Researcher: The target is a DUF2188 domain-containing protein from Actinomycetes, and the starting design is a 73-residue minibinder.

Target sequence: MPESIVLLATPDGWRHSIHTADGGLLCGRLDGVPADGEPEAAQTAVAALLGDLAGGTAVEVTWDPSPDSASWTGRVRPAR

Starting design: SPSSISFEEMERAIERFPPAVQRQLKRVAEILLKKKGLSEEEVIEKVLKLMESMYYWLNGDGEFVFSLDDFVN

The two are predicted to dock like this:
Amino acid sequence: MPESIVLLATPDGWRHSIHTADGGLLCGRLDGVPADGEPEAAQTAVAALLGDLAGGTAVEVTWDPSPDSASWTGRVRPAR
Amino acid sequence: SPSSISFEEMERAIERFPPAVQRQLKRVAEILLKKKGLSEEEVIEKVLKLMESMYYWLNGDGEFVFSLDDFVN
Repeated sequence: MPESIVLLATPDGWRHSIHTADGGLLCGRLDGVPADGEPEAAQTAVAALLGDLAGGTAVEVTWDPSPDSASWTGRVRPAR
Repeated sequence: SPSSISFEEMERAIERFPPAVQRQLKRVAEILLKKKGLSEEEVIEKVLKLMESMYYWLNGDGEFVFSLDDFVN
């Protein structure tokens, strides 16, 4: 079960790091979201990925305000 | 402490990463320190190796999965 997520807007694309409740990390890139794309598009793309990792269970992500407009941290929980 | 050179070196390496990634690295280090059977030296070595993978992920096409079970090596 994913527990938290970090999204990074980098010069050549969006990157994610998913922290699981068992202490694991899943680090990758978001294909299909341009490097200069809207943060909402990246957030939507990673939410779909999180749902898949949770076994097709819908998830809800609470995103913290971005301190620098280049990084976002979210907390993941199952949707009710 | 100045006498814990390895630990200090790990902390300096963590500071090179974005703040959100630093928090993830520190949490992983904490979990590994609490896991039975791992020495402080083993934890430091594994976190440094994780940081190498994260550096590659941040600066290249690298994707990776990190698992606590991968630290049996």

How does the binder sit?

Modeller: Its strand pairs with a target strand, F64 and F66 making backbone hydrogen bonds to target C27 and L25. From helix 3, W57 nestles among target L8, R15, H16, S17, C27 and G28. From helix 2, Q24 hydrogen-bonds to target S17 and rests against target V6 and L25. All structures and binding effects discussed here are computed predictions, not measurements. Each variant carries binder mutations and is compared with the reference, the best design so far.

Researcher: What happens with L58F, D61I and F64M?

Modeller: Predicted affinity decreases sharply, and the binder can no longer be placed reliably. In the reference, loop residue D61 forms a salt bridge with target R29, which isoleucine cannot make, and the F64 ring lies against target C27. Either change could matter, as could the added bulk at 58.

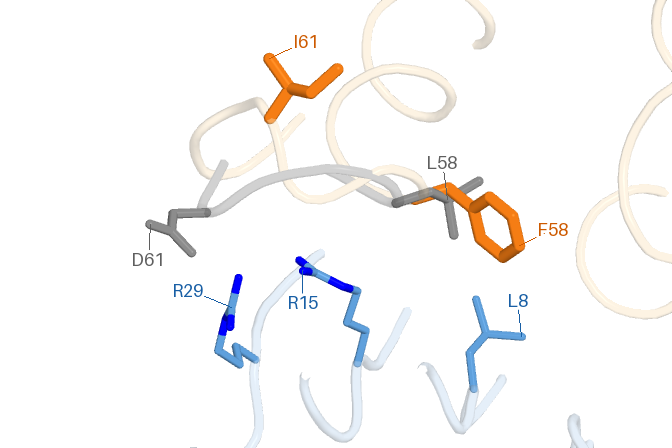
L58F and D61I beside target L8, R15 and R29, with old side chains gray, new ones orange and target residues blue. Only one of the repeated predictions is pictured each time, with dashes for its possible hydrogen bonds; the description keeps to bonds found in a majority of the models.

Researcher: And R23K with W57L?

Modeller: This is predicted to weaken binding greatly, leaving no dependable pose. R23, in helix 2, had a hydrogen bond to target T73. W57 seems the likelier cause, since leucine can neither cover the same surface nor donate the indole's hydrogen bond.

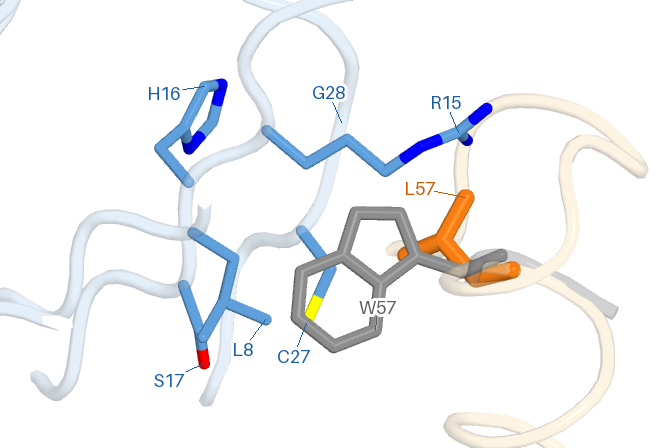
W57L among target L8, R15, H16, S17, C27 and G28.

Researcher: What about A20K, D61K, E63I and L68E?

Modeller: A large decrease in predicted affinity follows, with the binding mode uncertain. Lysine at 61 would put a positive charge by target R29, where aspartate complemented it. Charges also replace A20 and L68, which lay against target V6 and G23. Their effects cannot be separated.

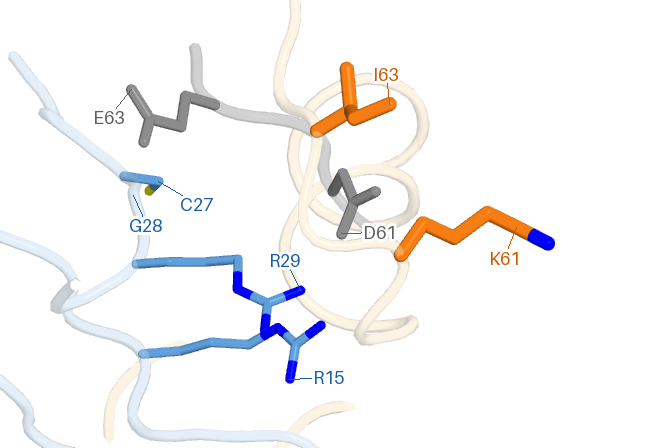
E63I and D61K near target R15, C27, G28 and R29, with the variant laid onto the earlier design's pose.

Researcher: How do R23E, I44V, G62E and E63S fare?

Modeller: Predicted affinity increases, and this variant becomes the reference. The contacts do not explain why. Position 23 loses its hydrogen bond to target T73, loop residue S63 only grazes target G28 where glutamate packed, and positions 44 and 62 make no lasting contact before or after.

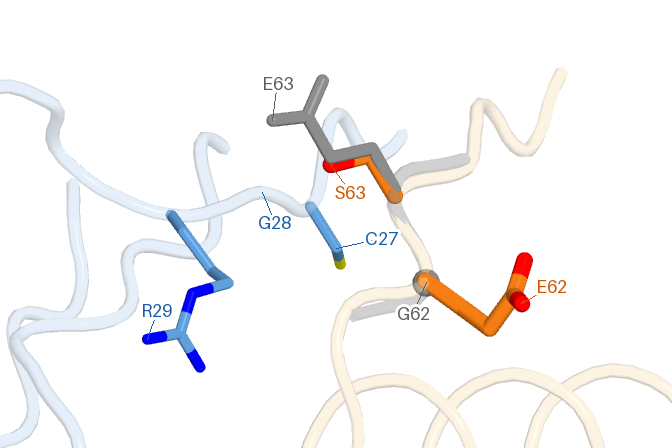
E63S and G62E with target C27, G28 and R29.

Researcher: What do L58Y, G60E, D61E and S67Y do?

Modeller: They are predicted to weaken binding substantially. Y58 packs against target L8, and E61 forms salt bridges with target R15 and R29, though it stays near the negative target D12. Position 60, ending helix 3, loses its backbone hydrogen bond to target R15. These mixed changes give no clear cause.

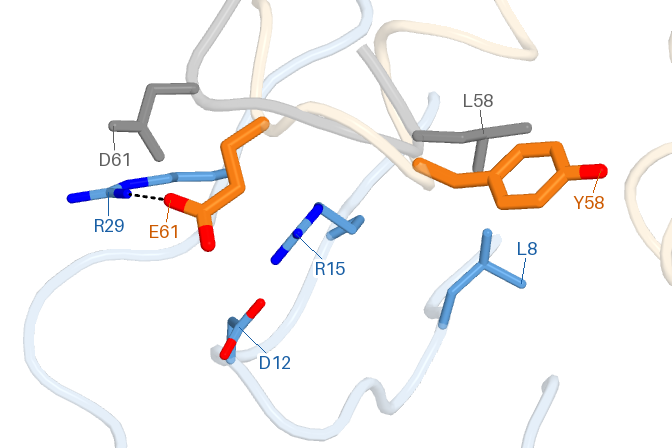
D61E and L58Y with target L8, D12, R15 and R29.

Researcher: And G60I with F64L?

Modeller: Predicted affinity decreases. I60 lacks the backbone hydrogen bond that glycine made to target R15, while L64 keeps both pairing and packing with target C27. A branched residue may strain the helix end, or leucine may fit less well than a flat ring.

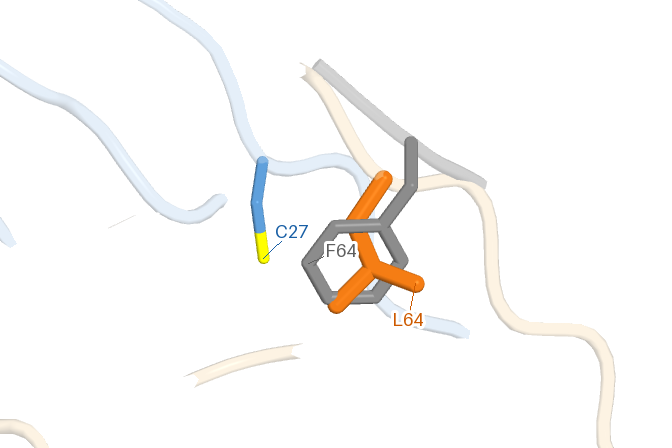
F64L beside target C27.

Researcher: What about I31Q and L58T?

Modeller: Predicted affinity is essentially unchanged, so the reference stays. Q31, in helix 2, gains a hydrogen bond to target H19, and T58 settles against target L8, where both old residues made only glancing contact. The new hydrogen bond may merely repay the cost of displacing water.

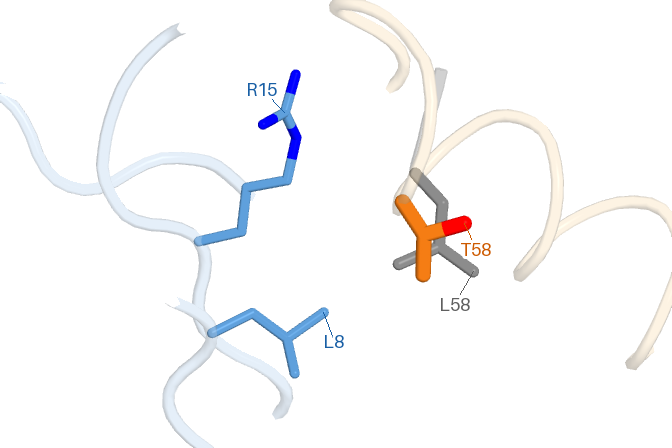
L58T with target L8 and R15.

Researcher: How does the variant with M54V, F66E and L68K compare?

Modeller: Its predicted binding is much weaker. The strand pairing comes apart, with position 66 losing its backbone hydrogen bond to target L25 and F64 losing its own to target C27. K68 also gives up leucine's packing against target G23. This suggests that nonpolar side chains help hold the strand in register.

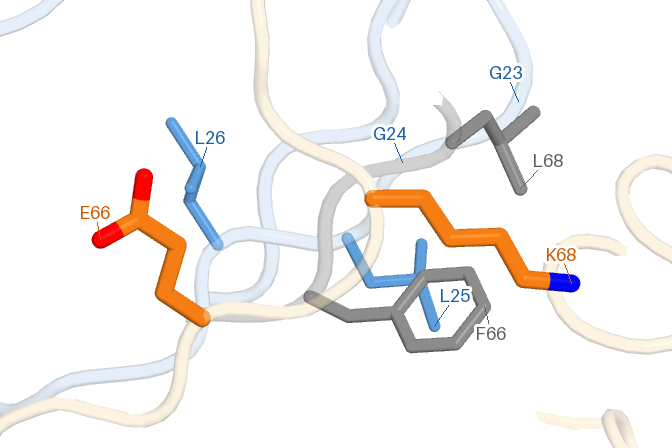
F66E and L68K with target G23, G24, L25 and L26, the old binder laid onto the new pose.

Researcher: What happens with L58I, G60E and D61G?

Modeller: These are predicted to strengthen binding, and all three enter the reference. I58 packs against target L8 and makes a backbone hydrogen bond to target R15, replacing the one lost at 60. P18 and P19 gain packing on the target too. G61 gives up the salt bridge to target R29 but removes a negative charge near target D12, perhaps a worthwhile trade. G60E also appeared in a much poorer variant, so its companions seem to matter.

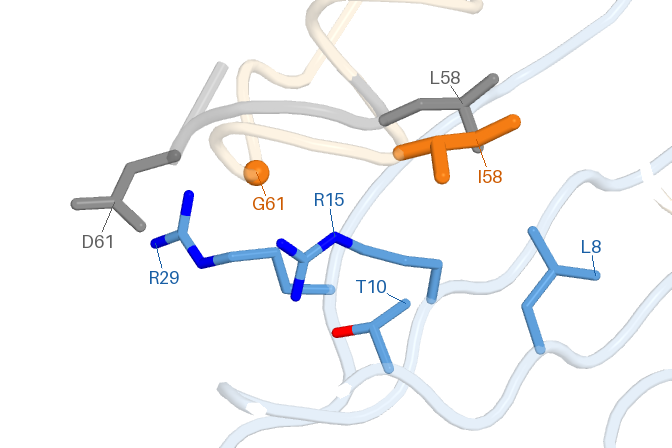
L58I and D61G with target L8, T10, R15 and R29.

Researcher: And A20G with L68M?

Modeller: Predicted affinity increases, making this the new reference. G20 loses alanine's packing against target V6 and S71, while M68 rests on target G23 as leucine did. Q24 gains packing with target L25. Removing a methyl group may let helix 2 settle differently, although flexible methionine could equally be responsible.

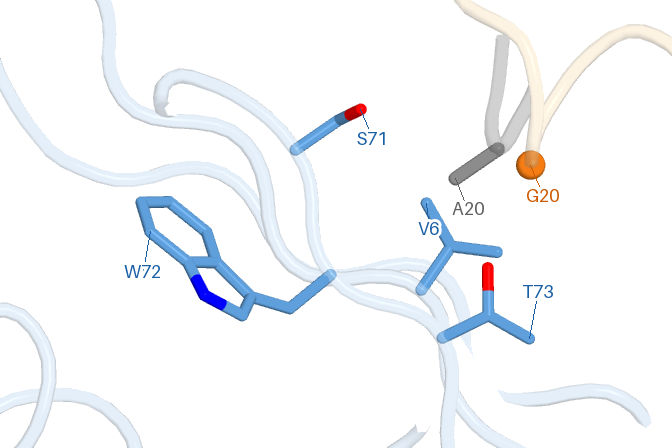
A20G with target V6, S71, W72 and T73.

Researcher: What do I58Y, F64M and F66W do?

Modeller: They lower predicted affinity steeply. Y58 still touches target L8 but loses the backbone hydrogen bond to target R15. The strand stays paired, yet W66 loses phenylalanine's packing against target G24 and L25. The larger rings may fit these surfaces poorly.

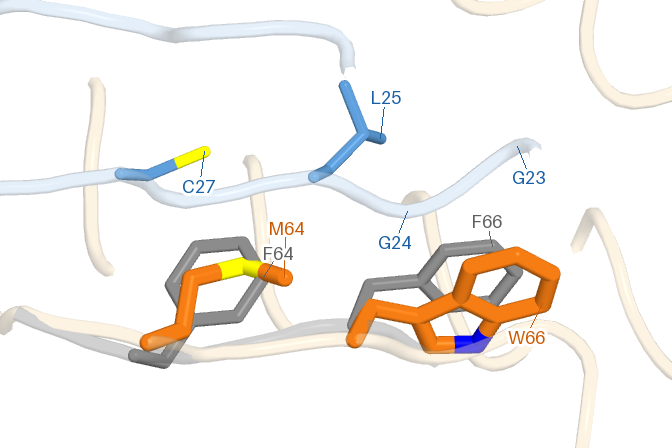
F64M and F66W with target G23, G24, L25 and C27.

Researcher: How about V28R, I31L and M54W?

Modeller: Binding is predicted to weaken. R28 reaches from helix 2 to hydrogen-bond with the backbone of target G23 and G24, W54 covers target L25 and C27, and L31 has no lasting contact. However, Q24 loses its packing with target V6 and its bond to the target S17 backbone. The added bulk may displace better interactions than it creates.

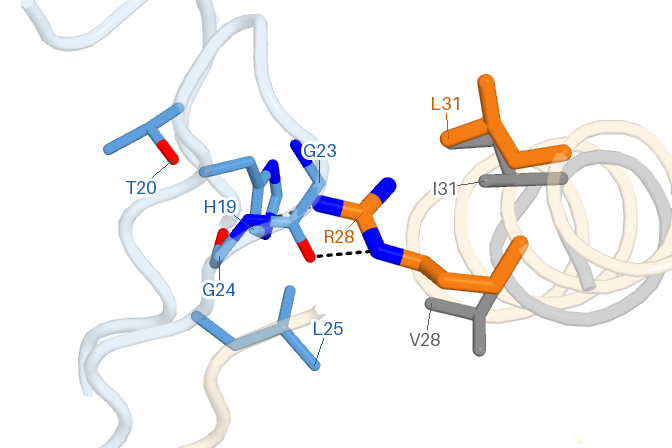
V28R and I31L with target H19, T20, G23, G24 and L25.

Researcher: And E42R with Y56R?

Modeller: Predicted affinity stays about level, and neither mutation is kept. Both positions are in helix 3 and make no persistent target contact in either form, which probably explains why the added positive charge matters little.

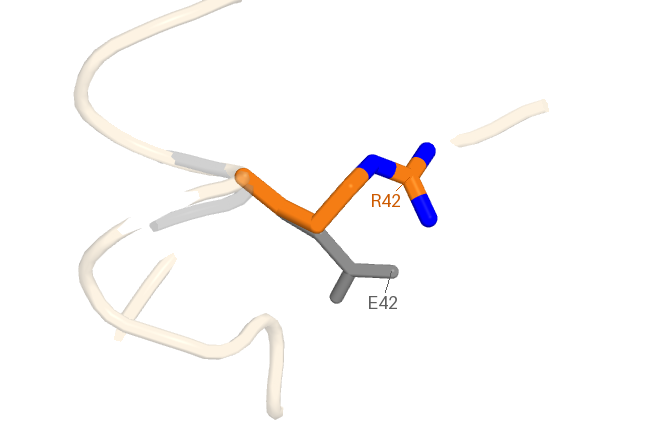
E42R, with no target residue close enough to be drawn.

Researcher: What comes of Q24L and F64Y?

Modeller: Predicted affinity decreases greatly. L24 lies against target H19 and L25, but its nonpolar side chain cannot reproduce glutamine's hydrogen bonds to the side chain and backbone of target S17. Y64 keeps the contacts with target C27, making Q24L the likelier cause.

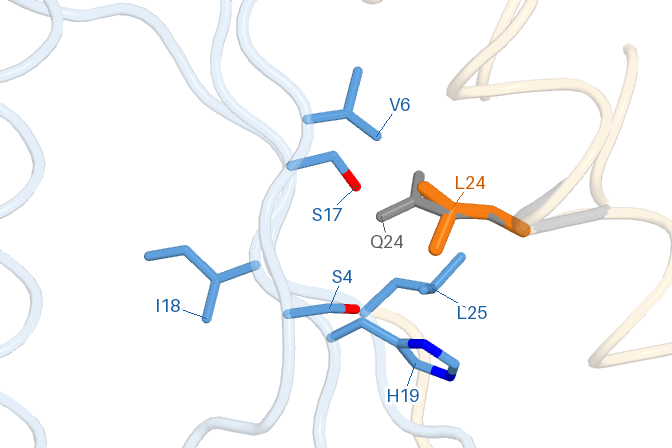
Q24L with target S4, V6, S17, I18, H19 and L25.

Researcher: What about I58V and M68F?

Modeller: The pair is predicted to weaken binding severely. V58 retains the contacts with target L8 and R15, and F68 touches target D22 as well as G23. V21 loses its packing against target L8, but other packing appears, so the contacts do not account for so large a drop.

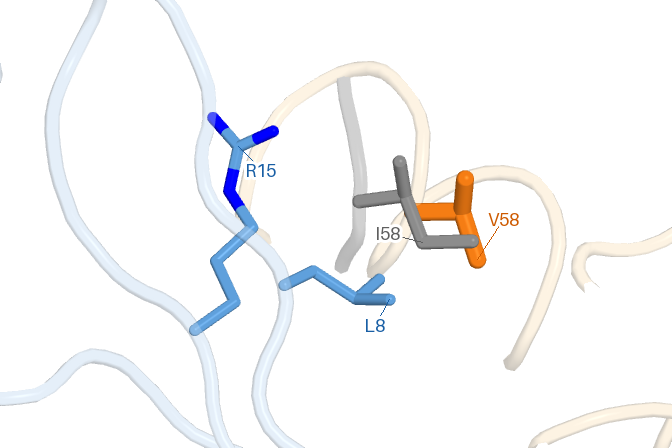
I58V with target L8 and R15.

Researcher: How do R27N, W57D, I58V and F64L fare?

Modeller: Predicted affinity falls far below the reference, and no trustworthy pose emerges. R27 only brushed target H19, whereas W57 spanned several target strands. A small, charged aspartate would probably leave that space unfilled and be costly to bury, though the other mutations may contribute.

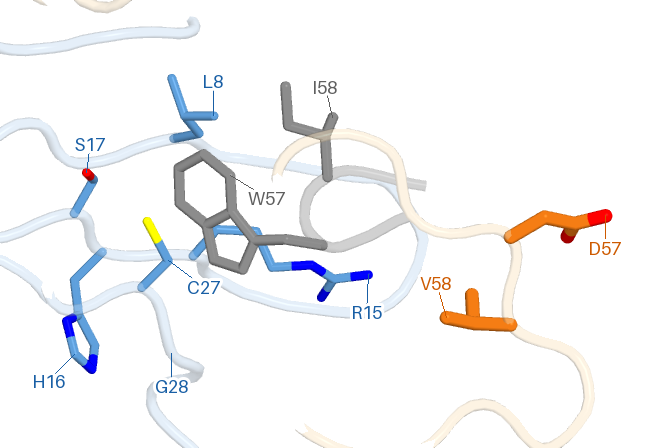
W57D and I58V with target L8, R15, H16, S17, C27 and G28, the variant laid onto the earlier design's pose.

Researcher: And G61D, S63I, F64Y and M68S?

Modeller: These are predicted to weaken binding greatly, with the binder's placement unresolved. In the reference, the G61 backbone hydrogen-bonds to target R29. Aspartate could disturb that and restore repulsion with target D12, while serine offers target G23 less surface than methionine.

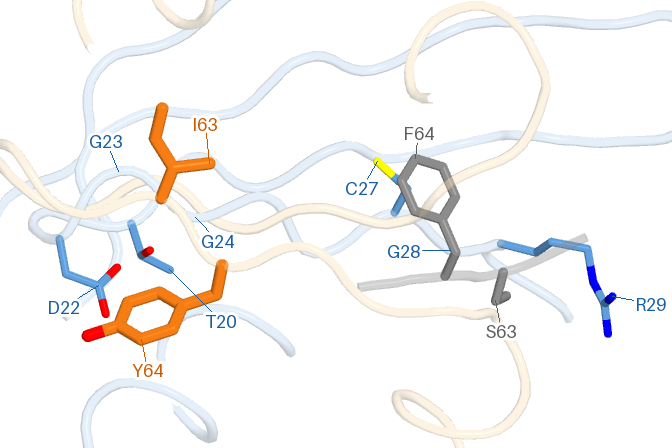
F64Y and S63I with target T20, D22, G23, G24, C27, G28 and R29, the variant laid onto the earlier design's pose.

Researcher: What happens with W57E, G61D, V65I and M68P?

Modeller: There is a large decrease in predicted affinity and no reliable pose. Glutamate removes the broad ring at 57, a plausible main cause. The packing of V65 on target L26 and M68 on target G23 could also suffer, particularly as proline restricts the backbone.

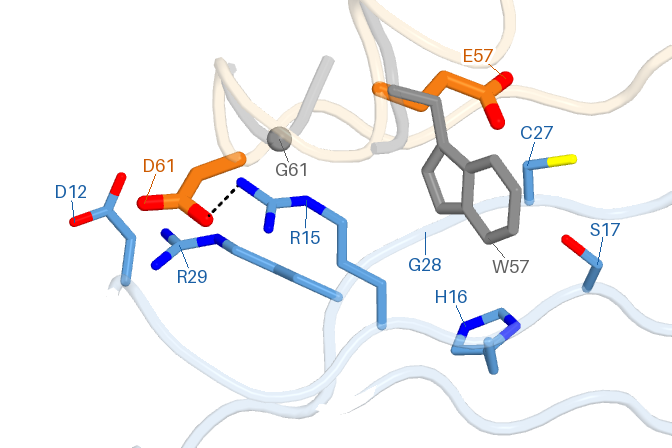
W57E and G61D with target D12, R15, H16, S17, C27, G28 and R29.

Researcher: What about Q24W and M68R?

Modeller: Binding is predicted to weaken sharply. Like leucine, W24 lies against target H19 and L25 without hydrogen-bonding to target S17. R68 merely skims target D22 and G23, forming no salt bridge to offset methionine's lost packing.

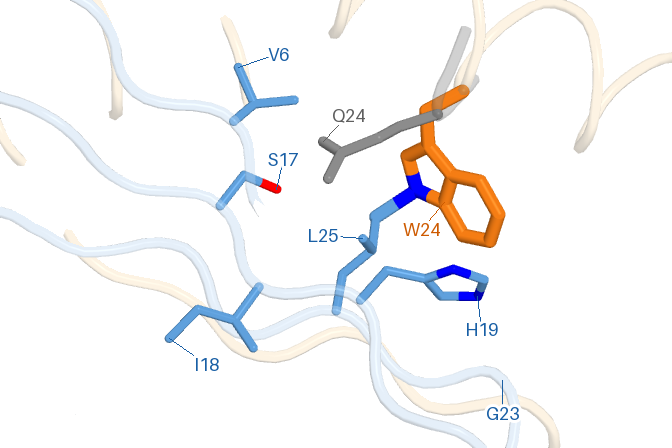
Q24W with target V6, S17, I18, H19, G23 and L25.

Researcher: Which design is best overall?

Modeller: The one carrying A20G, R23E, I44V, L58I, G60E, D61G, G62E, E63S and L68M. Its predicted affinity is far higher than the starting design's, and its interface is modelled with confidence.

Final design: SPSSISFEEMERAIERFPPGVQEQLKRVAEILLKKKGLSEEEVVEKVLKLMESMYYWINEGESFVFSMDDFVN

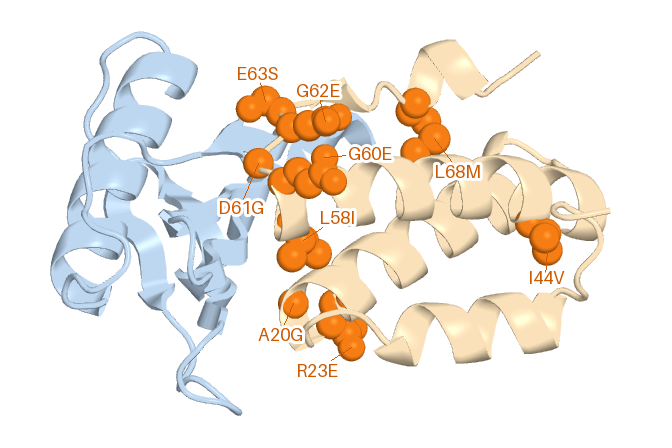
The whole final complex, target pale blue and binder pale orange, with side chains that differ from the start as orange spheres.

Researcher: So what does this target want from a binder?

Modeller: Mutations always came in groups, so preferences at single positions are inferences. The predictions favor tryptophan at 57, for broad packing and a hydrogen bond to target G28, and glutamine at 24, whose amide pairs with target S17. They favor a nonpolar strand, F64, V65 and F66, aligned along target L25 to C27. Around that core, they favor isoleucine at 58, joining P18 and V21 on target L8, with L50 on target L25, methionine at 68 on target G23, and glycine at 20 and 61.

The predictions argue against smaller or acidic residues at 57, hydrophobic replacements at 24, aromatic rings at 58 and charges at 66 or 68. Every variant replacing F64 also fared worse, even when the strands stayed paired. On this target, they favor preserving the tryptophan's fit, the glutamine's hydrogen bonds and the paired strand over adding bulk to gain contacts.